Mutating a minibinder against a response regulatory domain

The target is a response regulatory domain-containing protein from Ectothiorhodospira.

Target sequence: MPTSRHPILTEEELDFLGCMPEESPPKADCLSSAASQLDRWALIVEDDPLIRSELASAISRQGILCWHACQLGEVRRRMDDETPPSIVFLDLRLPDGNGMELLKDSRFQRWKQFHGVQVVVITGHGTVALAEEAVGQGALAFLNKPVSLRKIKAVTREGLSRRDAELGVELGKDACS

Starting minibinder: MSLLLSFRLSEGEQMIIEIETKNGKEVLKVSRIREEDGKRKVEEYRKSVDEEVKEYFESLLGMGAEEVFEKVLKFLQ

Predicted starting complex, target first:
């Protein structure tokens, strides 16, 4: 498949896209409770830089930190080393495989089961069968491209609300959850 | 297919919203899919696309999945 495969974007490119935090994402085993309660972050899994930029802009306007991965391998590596995201925006067609494989991955399922990670599939190659399968594997929503900024904002808000409910956490009620 | 979205209503239950084109005419199709006793159950609703349907769909922009589900079911009934 000859579509452009980019390795990890440079720090300058990430900064230009608004996807770089001021510091690197914390390691999962070193993340403080305060960071997991106060800093909500989104993982954008998308190899098209324009679509990543549009998603990051819509999400970051809601005060949510964004990181991105351009391929499945980056996500798999991060599952070993980083605090789980609050919400994942996932394209199914990626340079190194099908994003549906990630939804079925046992480590990713543990992210959803034990950390309340919410998944929104956004793809340009959607079918009803894929939509049914993705949601059946636990995705919150399946959206066919193009997707309006309003819908991205709404699904982000819904995802974070569901995560809080699944973890038994409401903003301002549970100081140490 | 010109529109496709799906969202999870509850564990084992989802709604799929699409616009189908049949013989040059657009039809809004809403499917509620759930699992009962290990069997897949599907309810389908269809409505021709006109100005009322277009206005209704625009009103769904910016709503969460559960709110969209409840409103779509009421609109189709």
């Amino acid at each position: 498949m000859p579509t452009s495969r980019h390795p990890i974007l440079t720090e300058e490119e990430l900064d230009f896209l608004g996807c770089m935090p001021e510091e690197s994402p914390p390691k999962a085993d070193c993340l403080s409770s305060a960071a997991s309660q106060l800093d909500r972050w989104a993982l954008i899994v998308e190899d098209d830089p324009l679509i990543r930029s549009e998603l990051a802009s819509a999400i970051s306007r809601q005060g949510i930190l964004c990181w991105h991965a351009c391929q499945l391998g980056e996500v798999r590596r991060r599952m070993d080393d980083e605090t789980p995201p609050s919400i994942v925006f996932l394209d199914l067609r990626l340079p190194d495989g099908n994003g549906m494989e990630l939804l079925k991955d046992s480590r990713f399922q543990r992210w959803k089961q034990f950390h309340g990670v919410q998944v929104v599939v956004i793809t340009g190659h959607g079918t009803v069968a894929l939509a049914e399968e993705a949601v059946g594997q636990g995705a919150l929503a399946f959206l066919n491209k193009p997707v309006s900024l309003r819908k991205i904002k709404a699904v982000t808000r819904e995802g974070l609300s569901r995560r809080d409910a699944e973890l038994g956490v409401e903003l301002g009620k549970d100081a140490c959850s | 297919m010109s529109l496709l979205l799906s969202f999870r209503l509850s564990e084992g239950e989802q709604m799929i919203i699409e616009i189908e084109t049949k013989n040059g005419k657009e039809v809004l199709k809403v499917s509620r899919i759930r699992e009962e006793d290990g069997k897949r159950k599907v309810e389908e609703y269809r409505k021709s696309v006109d100005e009322e349907v277009k206005e209704y769909f625009e009103s769904l922009l910016g709503m969460g999945a559960e709110e969209v589900f409840e409103k779509v079911l009421k609109f189709l009934q």

The site centres on a target strand, Ala141 to Asn144, which pairs with the binder's first strand. Nearby target helices carry Val128, Glu132 and Val135, and a charged group including Arg150, Lys151 and Glu158. All structures and binding effects here are computed estimates that only experiments could confirm. Each design is built on, and compared with, the best so far, called the template.

Problem 1. Categorise L5M, in the binder's first strand: affinity-enhancing, affinity-reducing or affinity-neutral. Solution. Affinity-enhancing, by prediction. Leu5 only grazes the target's Phe142 and Leu143, whereas Met5 packs against Leu143, as binder Phe7 now does too. The longer, flexible side chain probably reaches this hydrophobic neighbour more easily. This design becomes the template.

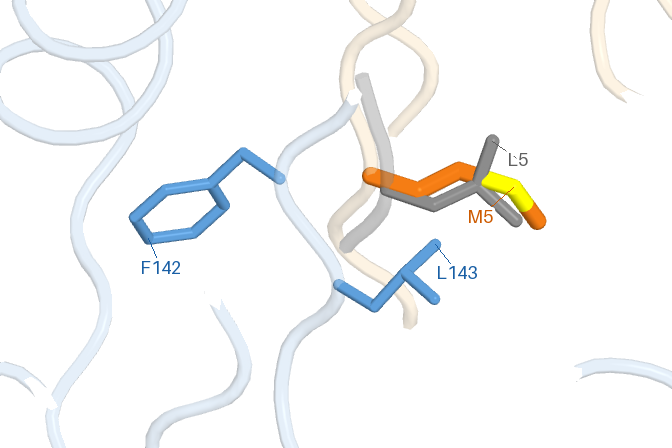
L5M beside target Phe142 and Leu143, with the old side chain gray, the new one orange and target residues blue. These views use one predicted model apiece and draw its polar contacts as dashes; the discussion ignores those that don't recur across predictions.

Problem 2. Statement: F7L in the first strand, with A65N in the second helix, would impair recognition of the target. True? Solution. Not true; predicted recognition improves greatly. Leu7 gives up Phe7's packing on target Ala141 and Leu143. Where Ala65 hardly meets target Glu158, Asn65 packs against it, hydrogen-bonds to it through backbone, and bonds to the target's Leu140 backbone. Binder Leu3 also takes over from Leu4 at target Gly126 and Thr127. The new bonds may help, but neither mutation is tested alone. Both join the template.

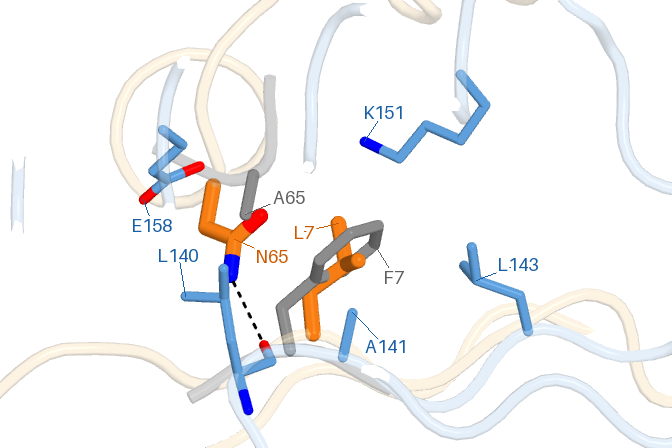
F7L and A65N with target Leu140, Ala141, Leu143, Lys151 and Glu158.

Problem 3. Is this binder improved by L61Q, in its first helix? Solution. It appears not; predicted binding is about the same. Gln61 keeps Leu61's packing on target Arg150 and adds hydrogen bonds to Ser148 and the Lys151 backbone. These bonds may merely repay the cost of taking polar groups out of water. The template keeps Leu61.

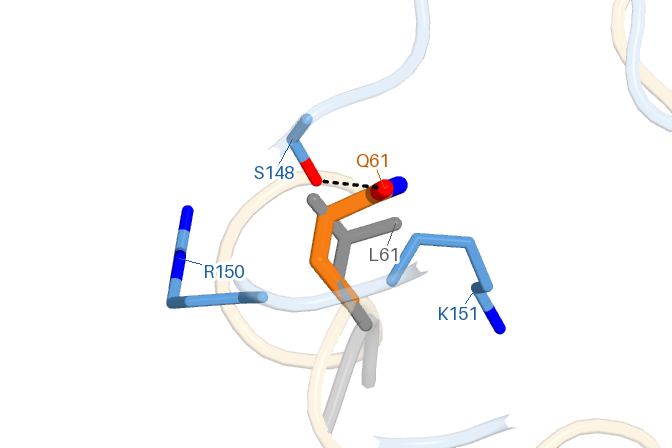
L61Q with target Ser148, Arg150 and Lys151.

Problem 4. True or false: relative to the template, L61K would favor binding. Solution. False; it is predicted to disfavor binding strongly. Leu61 rests on target Arg150, but with Lys61 the complex cannot be modelled reliably. Repulsion from the target's positive Arg150 and Lys151 is a likely cause, since neutral glutamine is tolerated. The mutation is dropped.

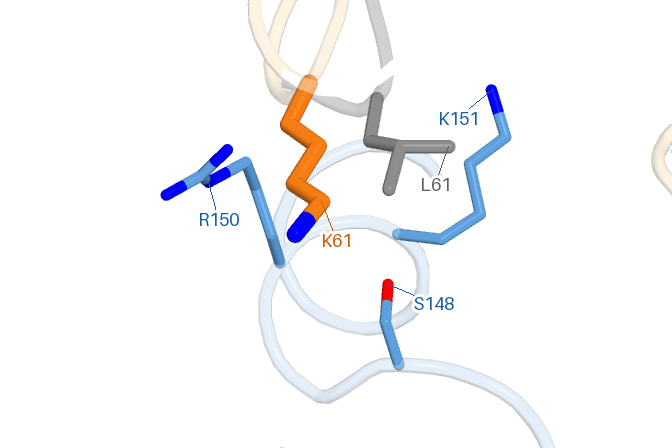
L61K laid onto the template's pose, near target Ser148, Arg150 and Lys151.

Problem 5. Is L3E, near the start of the first strand, affinity-enhancing, affinity-reducing or affinity-neutral? Solution. Affinity-neutral in the model. Leu3 packs on target Gly126, Thr127, Ala131, Phe142 and Asn144, while Glu3 makes no lasting contact. Binder Leu4 returns to Gly126, Thr127 and Val128, which plausibly compensates. The template is unchanged.

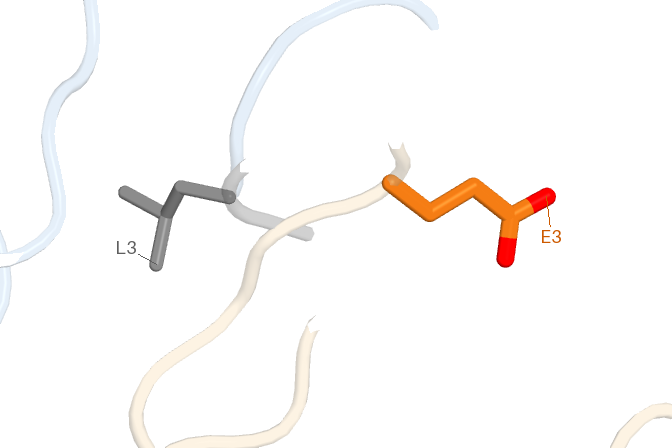
L3E with the old binder laid onto the new pose and no target residue close enough to draw.

Problem 6. Statement: L3A would impair recognition. True? Solution. Not true; predicted recognition stays steady. Ala3 loses Leu3's packing and its backbone hydrogen bond to target Asn144, but binder Leu4 again fills in. Either leucine seems able to cover this patch. Leu3 stays.

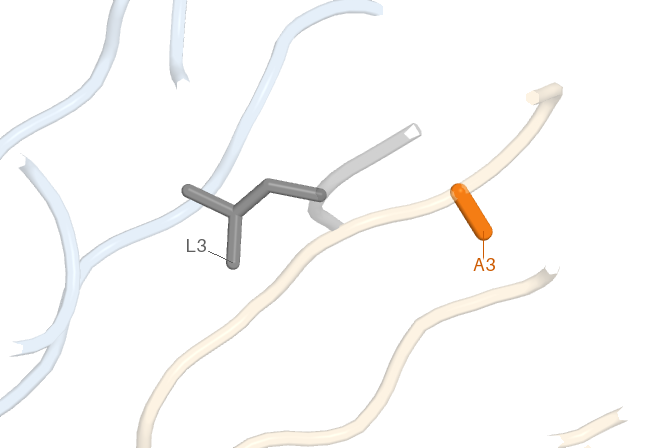
L3A with the old binder laid onto the new pose and no target residue within drawing range.

Problem 7. Is the binder improved by L3Q? Solution. It appears not; computed binding hardly changes. Gln3 also leaves the patch to Leu4, and binder Glu18 loses its packing on target Val128. Charged, small and polar replacements all fare alike, suggesting that position 3 is forgiving while Leu4 is present. The template stands.

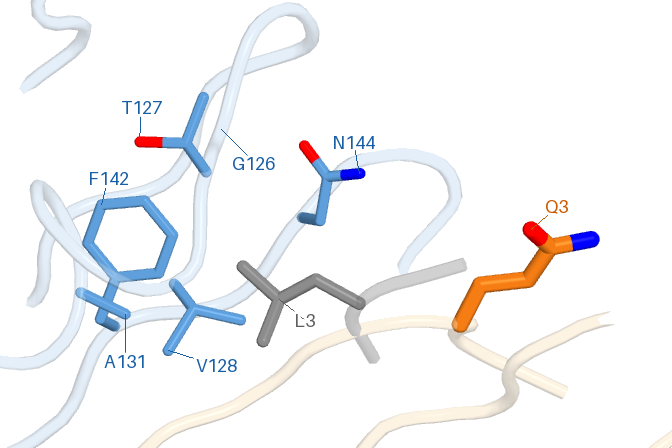
L3Q with target Gly126, Thr127, Val128, Ala131, Phe142 and Asn144.

Problem 8. True or false: S31T, in the binder's third strand, would favor binding. Solution. False; binding is expected to be essentially unaffected. Neither serine nor threonine stays in contact with the target, so the added methyl group presumably has little to act on. Backbone hydrogen bonds from binder Arg8 and Leu9 to target Arg162 appear, without net benefit. Ser31 stays.

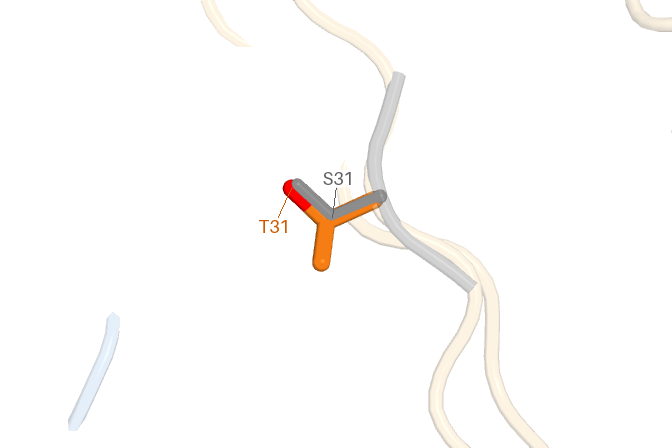
S31T, with no target residue near enough to draw.

Problem 9. Categorise the effect on affinity of S6T, in the first strand: enhancing, reducing or neutral. Solution. Affinity-reducing, as computed. Thr6 keeps Ser6's packing on target Ala131 and its backbone pairing with Phe142, and also reaches Val135, while binder Leu3 loses its packing on Asn144. The branched side chain may crowd the space between the paired strands and the target helix. The template keeps Ser6.

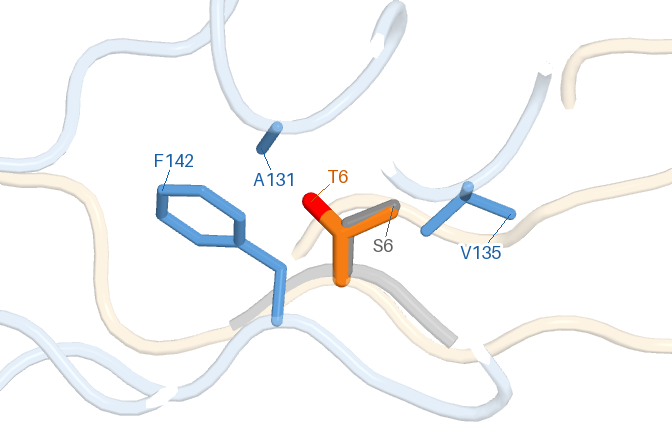
S6T with target Ala131, Val135 and Phe142.

Problem 10. Statement: R8F in the first strand, with F57Y in the first helix, would impair recognition. True? Solution. True; predicted recognition is severely impaired, and no dependable binding arrangement emerges. In the template, Arg8 hydrogen-bonds to target Gln118 and the Gly138 backbone while lying along Val135, Ala139 and Leu140. A phenylalanine ring cannot make those bonds. Binder Phe57 has no regular target contact, which makes R8F the likelier cause, though Tyr57 could disturb the binder's fold. Neither is kept.

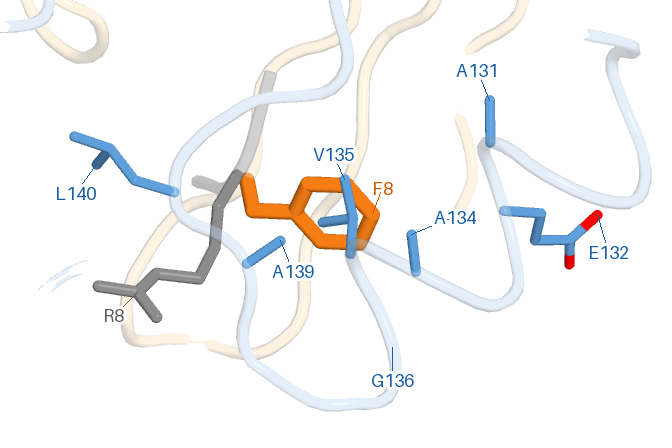
R8F laid onto the template's pose, near target residues including Val135, Ala139 and Leu140.

Problem 11. Is the binder improved by S6L together with E58Y, in its first helix? Solution. It appears not; predicted binding worsens. Leu6 reaches beyond target Ala131 to Glu132 and Val135, while Tyr58 lacks Glu58's backbone hydrogen bond to target Arg150. Binder Arg8 also loses its bond to Gln118. Crowding at position 6 would agree with S6T, but either mutation could be responsible. Both are dropped.

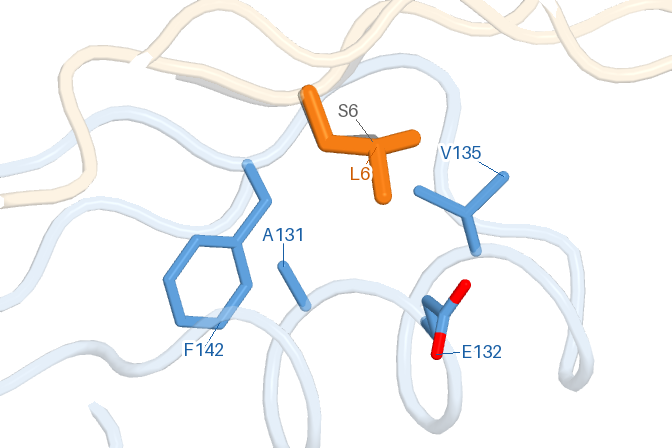
S6L with target Ala131, Glu132, Val135 and Phe142.

Problem 12. True or false: I16V, in the binder's second strand, would favor binding. Solution. False; modelled binding is about equal. Val16 packs on target Val128 just as Ile16 does, so the shorter hydrophobic side chain seems sufficient. The template keeps Ile16.

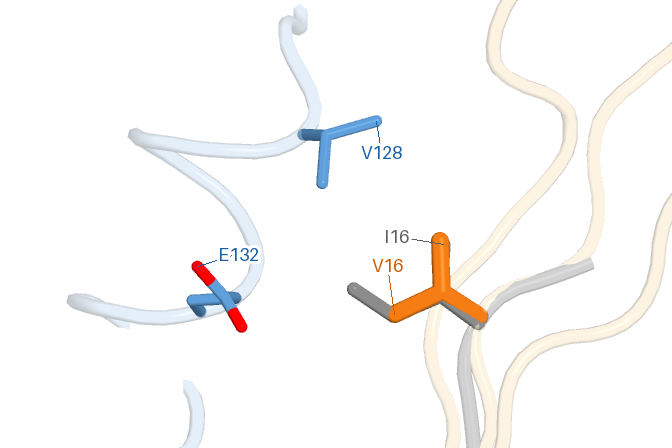
I16V with target Val128 and Glu132.

Problem 13. Categorise L61D: affinity-enhancing, affinity-reducing or affinity-neutral. Solution. It is predicted to be affinity-neutral. Asp61 retains Leu61's packing on target Arg150, adds packing on Lys151 and hydrogen-bonds to Ser148, while binder Gly62 loses its backbone bond to target Arg157. Negative charge suits this positive patch but forms no salt bridge, which may explain why it brings no gain. Leu61 stays.

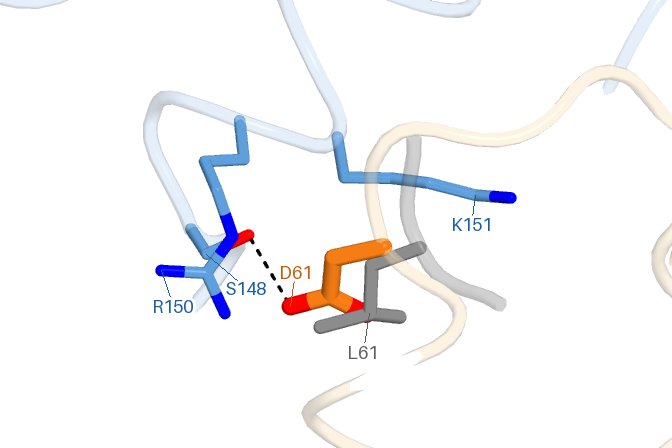
L61D with target Ser148, Arg150 and Lys151.

Problem 14. Statement: L7A, in the first strand, would impair recognition. True? Solution. True; a large loss is predicted. Leu7 and Ala7 both only brush target Val135, Leu140 and Ala141, with Leu7 also grazing Lys151, so direct contacts explain little. Binder Leu3 loses packing on target Gly126, Thr127 and Asn144, hinting that bulk at position 7 helps hold the strand in place. The template keeps Leu7.

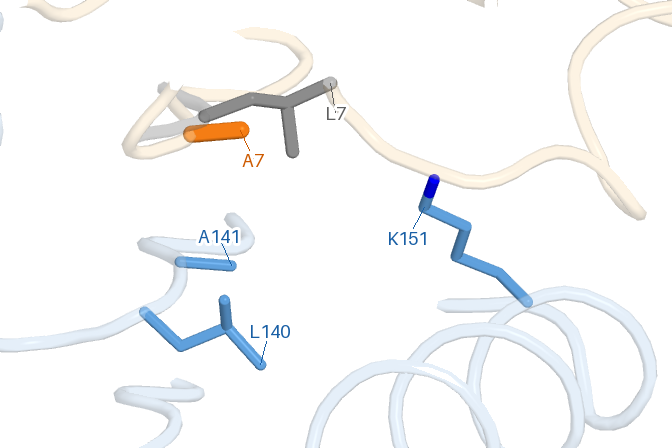
L7A with target Leu140, Ala141 and Lys151.

Problem 15. Is the binder improved by L3M with L4V, both in the first strand? Solution. It appears not; computed binding weakens. Met3 abandons Leu3's contacts. Val4 keeps the backbone pairing with target Asn144 and packs on Val128, but does not cover Gly126 and Thr127 as Leu4 does when position 3 alone changes. Losing both leucines probably leaves that patch bare, though the mutations are not separated. Neither is kept.

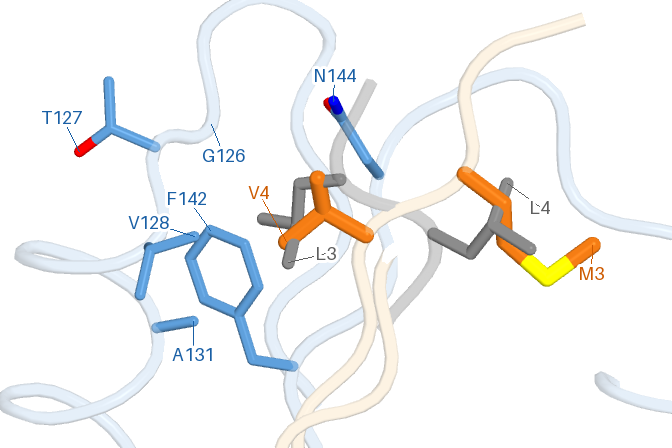
L3M and L4V with target Gly126, Thr127, Val128, Ala131, Phe142 and Asn144.

The best design overall is that of Problem 2, which carries L5M, F7L and A65N. It has a confidently modelled interface and is predicted to bind far better than the starting minibinder.

Final sequence: MSLLMSLRLSEGEQMIIEIETKNGKEVLKVSRIREEDGKRKVEEYRKSVDEEVKEYFESLLGMGNEEVFEKVLKFLQ

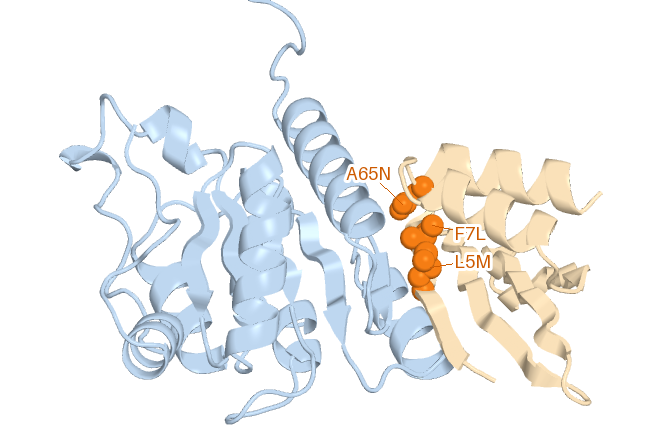
The final complex, with the target pale blue, the binder pale orange and side chains that differ from the start as orange spheres.

The predictions favor a binder whose first strand pairs with target Leu140, Phe142 and Asn144. Along that strand they favor a leucine at 3 or 4 to cover Gly126 and Thr127, methionine at 5 against Leu143, a small serine at 6, leucine's bulk at 7 and, probably, arginine at 8 reaching Gln118. Elsewhere, binder position 16 accepts isoleucine or valine against target Val128, and Asn65, introduced alongside Leu7, supplies hydrogen bonds to target Leu140 and Glu158. Binder Gln14, Ile33 and the salt-bridging Arg40 meet target Glu132, although none is tested. Position 61 accepts leucine, glutamine or aspartate. The predictions argue against positive charge there, alanine at 7 and threonine at 6, and, less certainly because the mutations come in pairs, against leucine at 6, phenylalanine at 8 and replacing both Leu3 and Leu4.